# An antibody Fv against an acidic face of a dehydrogenase domain

A surface crowded with carboxylates is a demanding site for a binder, which must replace the water around those charges with suitable polar partners while covering the little nonpolar surface between them. The target here, a 3-hydroxyacyl-CoA dehydrogenase NAD-binding domain-containing protein from Actinomycetes, presents such a face: two helices rich in glutamate and aspartate, a connecting loop and a nearby strand. Every structure and outcome below is computed, and none has been confirmed by experiment.

Target sequence: MKVSVIGCGYLGAVHAAAMASLGHEVVGVDVDEAKISALREGRPPFFEPGLADLLLEAQDKGSLDFTTDIADAADARVHFVCVG

Starting Fv: VH: EVQLQQSGPVLVKPGASVKISCKASGYNFTTFAIHWVRQSNGKSLEWIGRIETDSDKTSYKHNFKDKASLTVDKSSSTAYMELHSLTSEDSAVYYCARQGLLYWGQGTTLTVSS VL: QAVVTQESALTTSPGETVTLTCRSSTGALTNGHIINWVQEKPDHLFTGLIAGTSYRKPGVPARFSGSLIGDKAALTITGAQTEDEAIYFCALTTEEQTVFGGGTKLTVL

Predicted structure:
Amino acid sequence: MKVSVIGCGYLGAVHAAAMASLGHEVVGVDVDEAKISALREGRPPFFEPGLADLLLEAQDKGSLDFTTDIADAADARVHFVCVG
Amino acid sequence: EVQLQQSGPVLVKPGASVKISCKASGYNFTTFAIHWVRQSNGKSLEWIGRIETDSDKTSYKHNFKDKASLTVDKSSSTAYMELHSLTSEDSAVYYCARQGLLYWGQGTTLTVSS
Amino acid sequence: QAVVTQESALTTSPGETVTLTCRSSTGALTNGHIINWVQEKPDHLFTGLIAGTSYRKPGVPARFSGSLIGDKAALTITGAQTEDEAIYFCALTTEEQTVFGGGTKLTVL
């Protein structure tokens, strides 16, 4: 199932990685370009053991994409809001 | 299958500029940055810079900031590196690589000779 | 600016386990760092092997594994084969740049 995660801070990034590991197609969205660039390289906002490898695997397999463009999440069936 | 196909070898005179292409296929081009790297004969790898393929944001190693210009064409899934004011010290094999460095182009040999 | 250091050369034999290391001048490498391992074979053939600490690219043989050992990143080849004779680079990626090590020439005799 395609899902989106809106807001890719610590909670959002962990949630996106977890949903991708469960077999969902995930799009993570954040307006912060520097944060999205870091996540694409597997650098999460905070240290979490194994998170970097999980982010890299999910993106390499195509089950997780990070973007600054909310339009890329338009076709997701479920939206998780992780801002605030 | 992820592939990065680079343009062919180039022979130019000192002072020239060249543009090397890197065409990506097998994945969503705008979801990964493209890195550019060179290897001079018998030397280690030098990172030149990277370009975010969705935003066109670039980062360069300091000594390449005036040497290289990175661009992308999203419609053709192609990254480009233009090299300026070439000298013989720029003779090398130049590579594009996808973010994460798992997938590399085949290399483009640049020879600068008088 | 960071300097990434690797063994210049290592020799092993078919069937042996060999470990290549990668260290940074700026301090210990941890799970918070982005470490990549890349193989160069003859005629400038570059292939990525490992991204992050231990993520192995699909299609790379399972005998290649990435890890952290002490302060260093490590690439271990369990049961080396003659086709593993190559130059192996590690790379450290930060927010501003990527820094390559000098490469390790692995000879399999």
């Amino acid at each position: 199932m395609k899902v989106s995660v809106i807001g890719c801070g610590y909670l959002g990034a962990v949630h996106a990685a977890a949903m991708a590991s469960l077999g969902h197609e995930v799009v993570g969205v954040d307006v912060d370009e520097a944060k999205i660039s870091a996540l694409r390289e597997g650098r999460p906002p905070f240290f979490e053991p194994g998170l970097a490898d999980l982010l890299l695997e999910a993106q390499d397999k195509g089950s997780l994409d990070f973007t600054t463009d909310i339009a890329d999440a338009a076709d997701a069936r479920v939206h998780f809001v992780c801002v605030g | 299958e992820v592939q990065l196909q680079q343009s062919g070898p180039v022979l130019v005179k000192p002072g020239a500029s060249v543009k090397i292409s890197c065409k990506a296929s097998g994945y969503n081009f705008t979801t990964f940055a493209i890195h550019w790297v060179r290897q001079s004969n018998g030397k280690s790898l030098e990172w030149i810079g990277r370009i975010e393929t969705d935003s066109d944001k670039t980062s360069y190693k300091h000594n390449f900031k005036d040497k290289a210009s990175l661009t992308v064409d999203k419609s053709s899934s192609t990254a480009y590196m233009e090299l300026h004011s070439l000298t013989s010290e720029d003779s090398a094999v130049y590579y594009c690589a996808r973010q994460g460095l798992l997938y590399w182009g085949q290399g483009t040999t640049l020879t600068v000779s008088s | 600016q960071a300097v990434v250091t690797q063994e210049s050369a290592l020799t092993t034999s078919p069937g042996e386990t060999v470990t290549l290391t990668c260290r940074s001048s700026t301090g210990a490498l941890t799970n918070g760092h982005i470490i990549n391992w890349v193989q160069e074979k003859p005629d400038h053939l570059f292939t990525g092997l490992i991204a992050g600490t231990s993520y192995r690219k699909p299609g790379v043989p399972a005998r290649f594994s990435g890890s952290l050992i002490g302060d260093k990143a490590a690439l271990t080849i369990t049961g080396a084969q003659t086709e593993d004779e190559a130059i192996y680079f590690c790379a450290l990626t930060t927010e501003e740049q990527t820094v390559f090590g000098g490469g390790t020439k692995l000879t399999v005799l």

Binder residues are marked HC (heavy chain) or LC (light chain), and unmarked residues belong to the target. Numbering is sequential along each chain. Each candidate is compared with the parent sequence, the best design up to that point.

In the starting model, HC Glu52 and HC Asp54 form salt bridges with Arg40. Asp60 pairs with HC Arg98 and accepts hydrogen bonds from HC Tyr103 and LC Tyr55, while LC Thr53 and LC Ser54 hydrogen-bond to Asp53.

## The surroundings of Leu56

HC Gly100→Thr, in CDR-H3, seems to help predicted binding. The glycine has no stable contact, whereas threonine packs against Leu56, plausibly covering nonpolar surface with its methyl group. Next to it, HC Gln99 trades a hydrogen bond to the Arg40 backbone for one to Glu41. This candidate becomes the parent sequence.

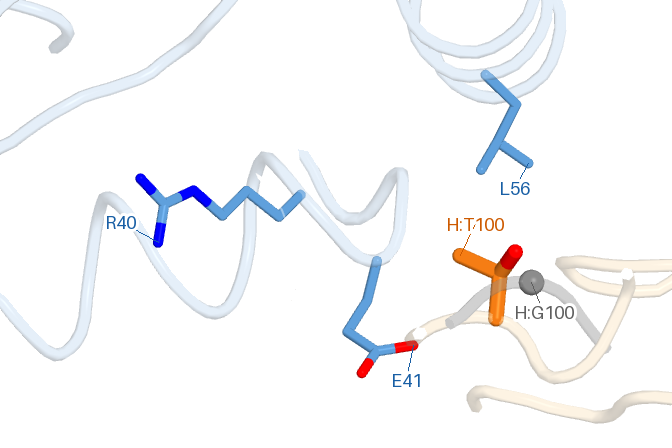
HC Gly100→Thr near Arg40, Glu41 and Leu56, with the old side chain in gray, the new in orange and target residues in blue. Throughout, dashed lines are the polar contacts of just the one model drawn; the text goes by what most predictions agree on, which may be fewer bonds.

Predicted affinity after HC Thr100→Pro with LC Tyr55→Phe is reduced, and the pair is dropped. Proline keeps the Leu56 contact. Phenylalanine still lies along the helix from Asp53 to Asp60 but lacks the hydroxyl that bonds to Asp60, and HC Arg50 now sits near the like-charged Arg43. The missing hydrogen bond is a reasonable suspect, although proline's constraint on the loop may also contribute.

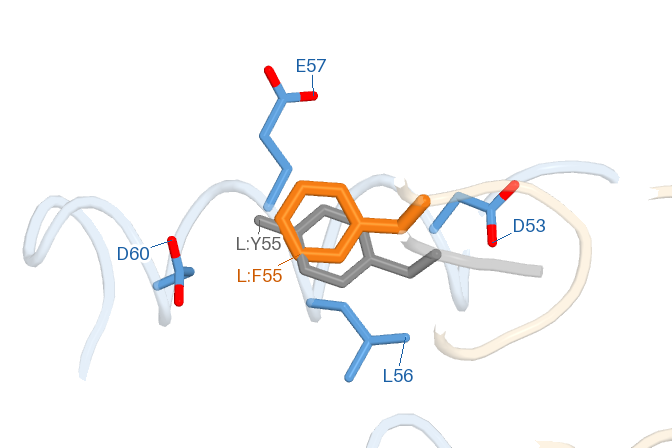
LC Tyr55→Phe beside Asp53, Leu56, Glu57 and Asp60.

After the framework substitution LC Ala51→Met, modelled binding moves sharply downward, so alanine stays. The alanine only grazes Leu56, and the methionine candidate cannot be placed on the target with confidence. A likely reading is that there is no room here for a long side chain.

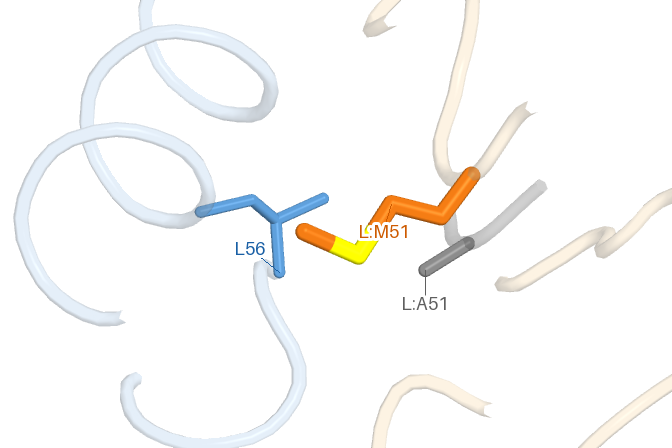
LC Ala51→Met next to Leu56.

Benchmarked against the parent sequence, the candidate with LC Gly32→Arg and LC Gly52→Gln ranks far lower for predicted binding and is rejected. LC Gly32 lies at the edge of Arg43, and LC Gly52 brushes Asp53 and Leu56. The candidate has no reliable binding geometry. Arginine could repel Arg43 and glutamine could crowd the helix, but the two effects cannot be separated.

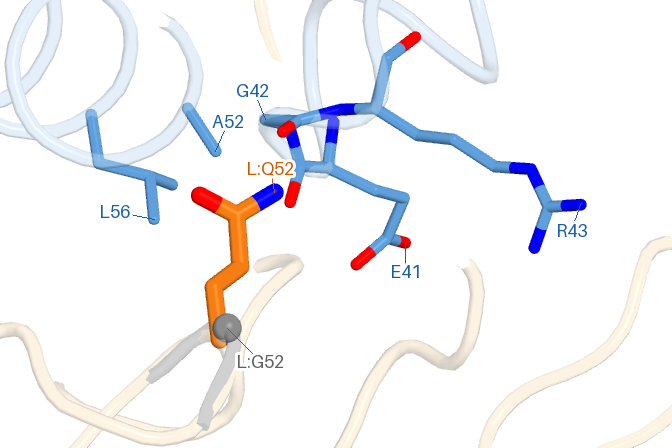
LC Gly52→Gln, laid onto the parent's pose, with Glu41, Gly42, Arg43, Ala52 and Leu56.

## CDR-H1 and the charged contacts

HC Phe32→Asn together with LC Leu29→Glu is predicted to be favorable, and both substitutions enter the parent sequence. The phenylalanine's packing against Gln59 disappears, and neither new residue holds a contact with the target. Elsewhere, HC Thr31 gains a hydrogen bond to Asp65, HC Gln99 returns from Glu41 to the Arg40 backbone, and LC Ile34 regains Gly42, while LC Asn31 leaves Phe47. The benefit may be indirect, and neither substitution can be credited alone.

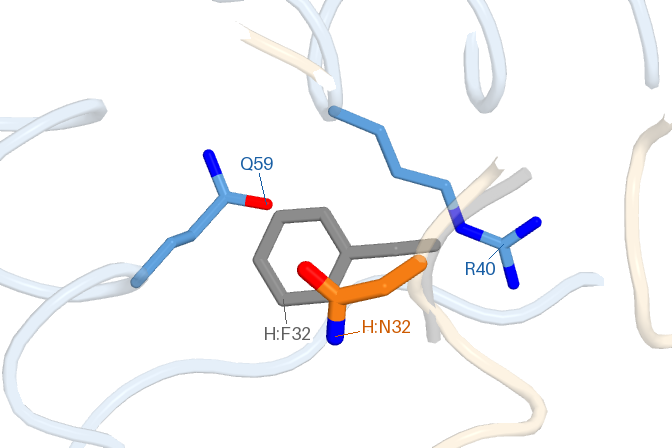
HC Phe32→Asn near Arg40 and Gln59.

HC Thr31→Val with LC Thr53→Gln seems not to matter for predicted binding, and the parent sequence stands. Valine gives up the hydrogen bond to Asp65 but keeps the packing there and the backbone bond to Arg40. Glutamine preserves the backbone bond to Asp53 and adds a bond to the Gly50 backbone. Either these changes offset each other, or both positions work mainly through features that the substitutions leave intact.

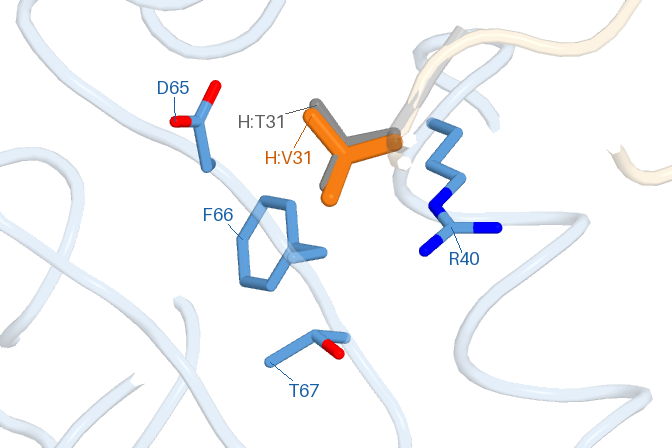
HC Thr31→Val with Arg40, Asp65, Phe66 and Thr67.

Computed affinity after HC Asp54→Gly with HC Thr100→Asp is greatly reduced, and both are discarded. Glycine removes a salt bridge to Arg40. Aspartate loses the threonine's packing on Glu41 and Leu56 and its backbone bond to Glu41, and it puts a negative charge close to Asp60. The pair thus removes an attraction and adds a repulsion, either of which could account for the decline.

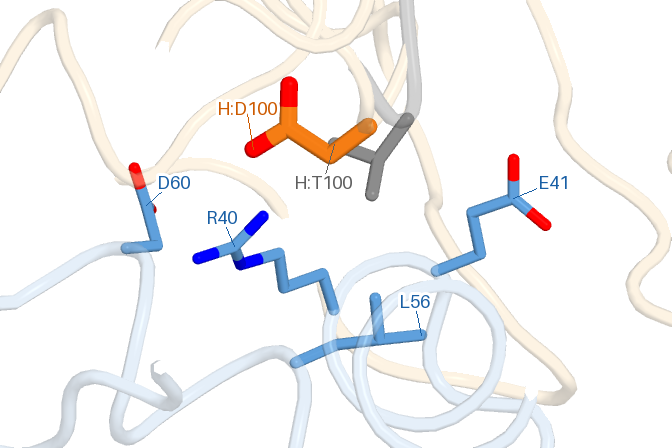
HC Thr100→Asp among Arg40, Glu41, Leu56 and Asp60.

Per the model, binding after LC Ser54→Lys with LC Thr93→Gln moves downward, so neither is kept. Serine hydrogen-bonds to Asp53 through both backbone and side chain. Lysine merely rests against that aspartate, and the backbone bond from LC Thr53 also goes. LC position 93 stays marginal to Glu41 and Arg43 with either residue. This suggests that an opposite charge does not make up for short, well-placed hydrogen bonds.

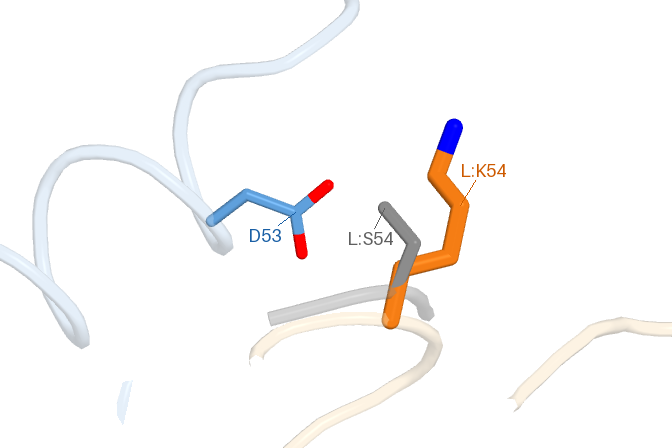
LC Ser54→Lys at Asp53.

## The rim and the light-chain loops

Set against the parent sequence, the LC Asn31→Gly candidate ranks about equally for predicted binding and is not adopted. Neither residue has a persistent target contact in this background, so there is apparently little to lose by removing the side chain.

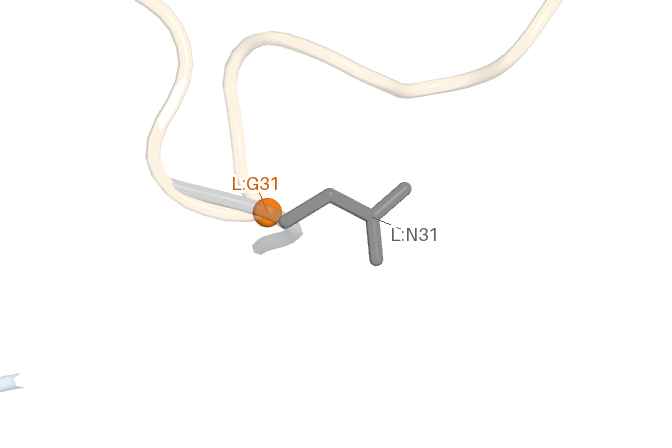
LC Asn31→Gly, with no target residue close enough to be drawn.

HC Asn28→Ser is unfavorable in the prediction, and asparagine remains. Its amide hydrogen-bonds to Asp65 on the target's strand, a contact that the shorter serine does not make, and LC Ile34 also slips off Gly42. The extra reach of asparagine probably helps hold the rim in this parent sequence.

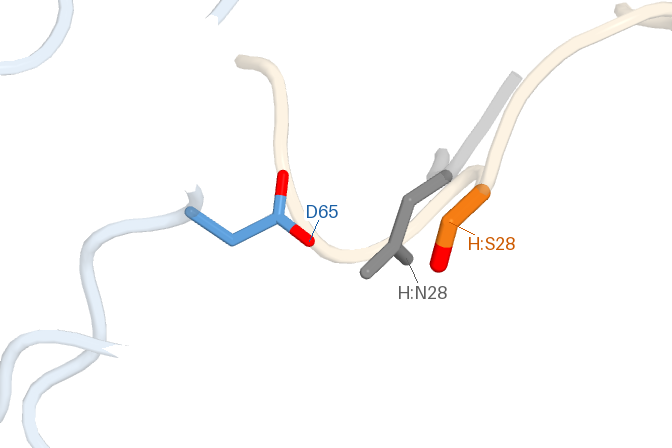
HC Asn28→Ser near Asp65.

HC Arg98→Val with LC Ser54→Gly seems to hurt predicted binding severely, and the candidate is set aside. The substitutions remove the arginine that pairs with Asp60 and the hydroxyl that bonds to Asp53, and no dependable complex emerges. Weakening both ends of the acidic helix at once may be the cause, though the share of each substitution is unknown.

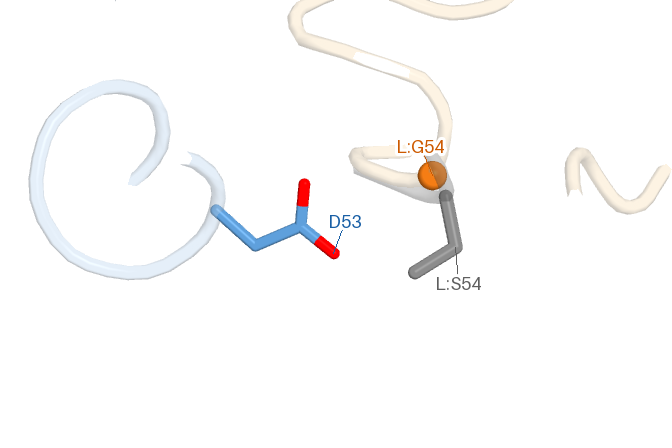
LC Ser54→Gly, laid onto the parent's pose, beside Asp53.

Predicted affinity after LC Ile34→Thr is essentially unchanged, and isoleucine is retained. Packing against Gly42 and Arg43 gives way to a hydrogen bond with the Glu41 backbone. The polar contact appears to be worth about as much as the nonpolar ones it replaces.

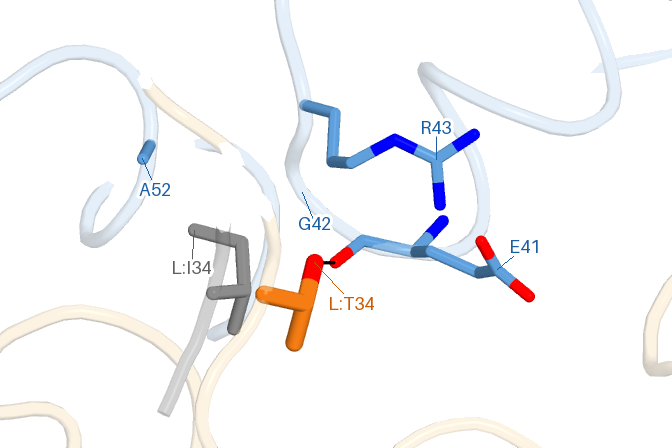
LC Ile34→Thr with Glu41, Gly42, Arg43 and Ala52.

With LC Thr94→His, in CDR-L3, modelled binding moves downward, leaving the parent sequence in place. Threonine makes only glancing contact with Arg43, and histidine makes no lasting contact, which explains little. Other losses point to a possible shift in how the Fv sits: HC Thr100 leaves Leu56, LC Ile34 leaves Gly42, and LC Thr53 loses its backbone bond to Asp53.

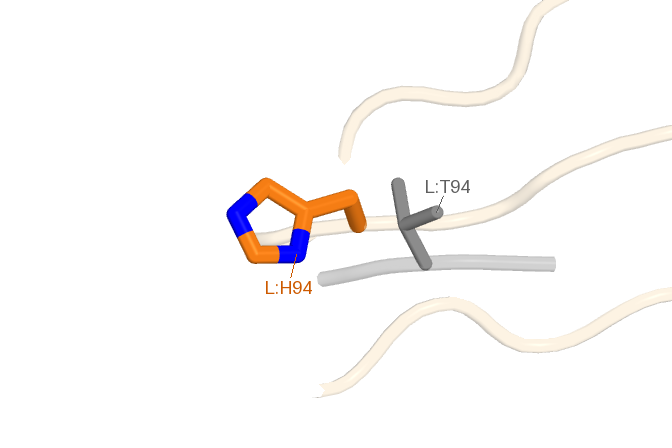
LC Thr94→His, with no target residue near enough to be shown.

## CDR-H3 and the Gly42–Phe47 loop

Compared with the parent sequence, the candidate carrying HC Gln99→Trp and LC Gly32→Asp ranks lower for predicted binding and is not taken forward. Tryptophan keeps the bond to the Arg40 backbone and packs against Leu56, Gln59 and Asp60, while the aspartate forms no salt bridge with nearby Arg43. LC Asn31 gains contacts with Pro45 and Phe46, but CDR-H1 loses its hydrogen bonds to Asp65 and Arg40. The large ring may displace that loop, or the cost may come from replacing the glycine.

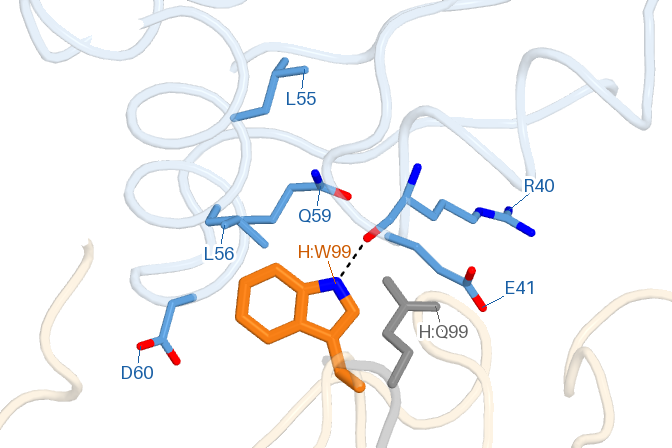
HC Gln99→Trp among Arg40, Glu41, Leu55, Leu56, Gln59 and Asp60.

HC Gln99→Leu is predicted to be strongly favorable, and this candidate becomes the parent sequence. Leucine gives up the glutamine's contacts with Arg40 and packs against Leu56 and Asp60. LC Asn31 now lies against Phe46 and Phe47, and the LC Gly32 backbone bonds to Arg43. The gain comes despite the loss of the HC Arg98 salt bridge and the bonds from HC Asn28 and HC Thr31 to Asp65. Tryptophan also reaches Leu56, so that contact alone does not ensure a better candidate. Leucine may supply it at a size that lets the light chain settle against the target loop.

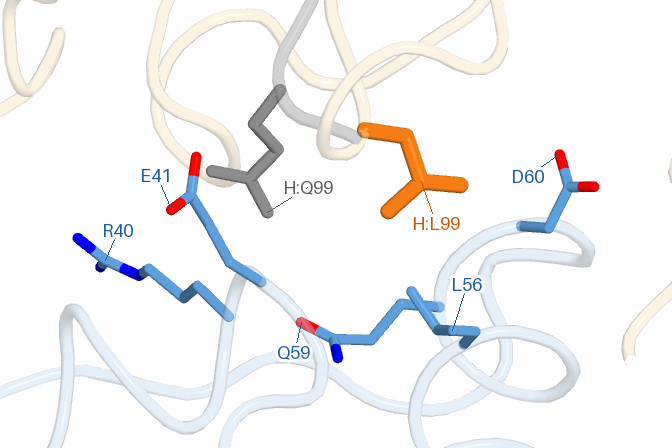
HC Gln99→Leu among Arg40, Glu41, Leu56, Gln59 and Asp60.

LC Ile34→Val seems to make little difference to predicted binding and is not adopted. The shorter side chain keeps Arg43 but loses Gly42 and Leu56. Meanwhile LC Ala51 picks up Leu56 and HC Leu99 reaches Gln59, which may compensate.

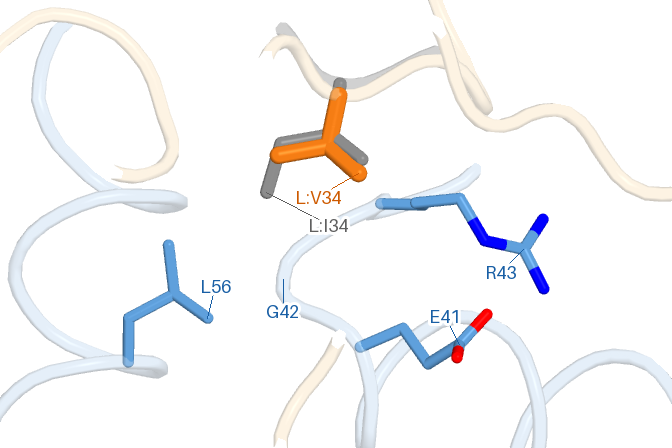
LC Ile34→Val with Glu41, Gly42, Arg43 and Leu56.

Computed affinity after LC Asn31→Gly, now in the HC Leu99 background, is about unchanged, so asparagine stays. Here it packs against Pro45, Phe46 and Phe47 and bonds to the Phe47 backbone. Glycine only skims this loop, and the LC Gly32 bond to Arg43 disappears. The contacts do not explain why these losses cost so little.

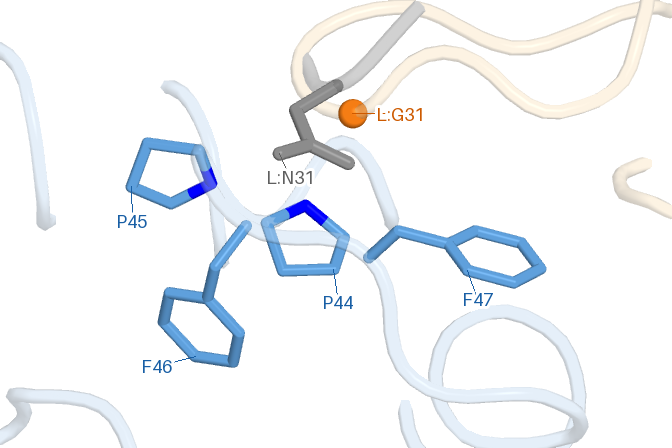
LC Asn31→Gly beside Pro44, Pro45, Phe46 and Phe47.

## The resulting complex

The best design carries HC Phe32→Asn, HC Gln99→Leu, HC Gly100→Thr and LC Leu29→Glu. Its predicted binding is far better than that of the starting Fv, and its interface is modelled with confidence.

Final Fv: VH: EVQLQQSGPVLVKPGASVKISCKASGYNFTTNAIHWVRQSNGKSLEWIGRIETDSDKTSYKHNFKDKASLTVDKSSSTAYMELHSLTSEDSAVYYCARLTLLYWGQGTTLTVSS VL: QAVVTQESALTTSPGETVTLTCRSSTGAETNGHIINWVQEKPDHLFTGLIAGTSYRKPGVPARFSGSLIGDKAALTITGAQTEDEAIYFCALTTEEQTVFGGGTKLTVL

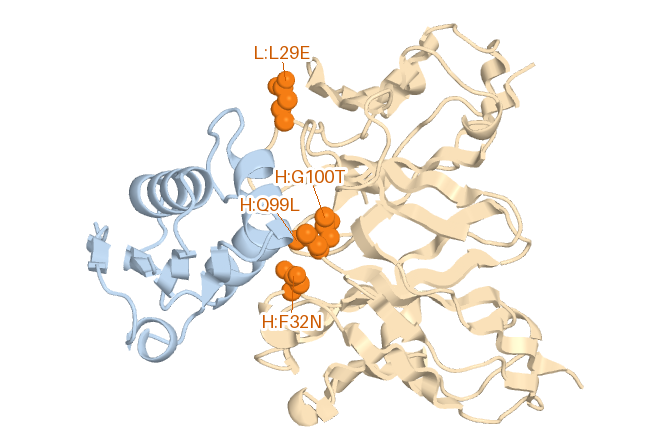
The whole final complex, with the target in pale blue, the binder in pale orange and the side chains that differ from the start as orange spheres.

## What the predictions favor at this site

The predictions favor compact nonpolar contact around Leu56, surrounded by polar partners for the target's charges. Leucine at HC 99 has the strongest support, and threonine is preferred to glycine at HC 100. On the acidic helix, the best design uses LC Ser54 and the LC Thr53 backbone for Asp53, and LC Tyr55 and HC Tyr103 for Asp60. On the other helix, HC Asp54 pairs with Arg40, HC Glu52 bonds to Ser37 and HC His35 bonds to Glu41. Of these polar residues, LC Ser54, LC Tyr55 and HC Asp54 look worth preserving, although each is replaced only in paired substitutions.

The light-chain contacts with the Gly42–Phe47 loop are partly tolerant, since LC 31 accepts glycine and LC 34 accepts valine or threonine with little predicted change. The Asp65 hydrogen bonds and the HC Arg98 salt bridge are absent from the best design, so their value appears to depend on the background.

The predictions argue against methionine at LC 51, histidine at LC 94 and, with the weaker evidence of paired substitutions, larger residues at LC Gly32 and LC Gly52, tryptophan at HC 99 and a negative charge at HC 100. Throughout, they favor side chains that fit the available space over those that simply add contacts or an opposite charge.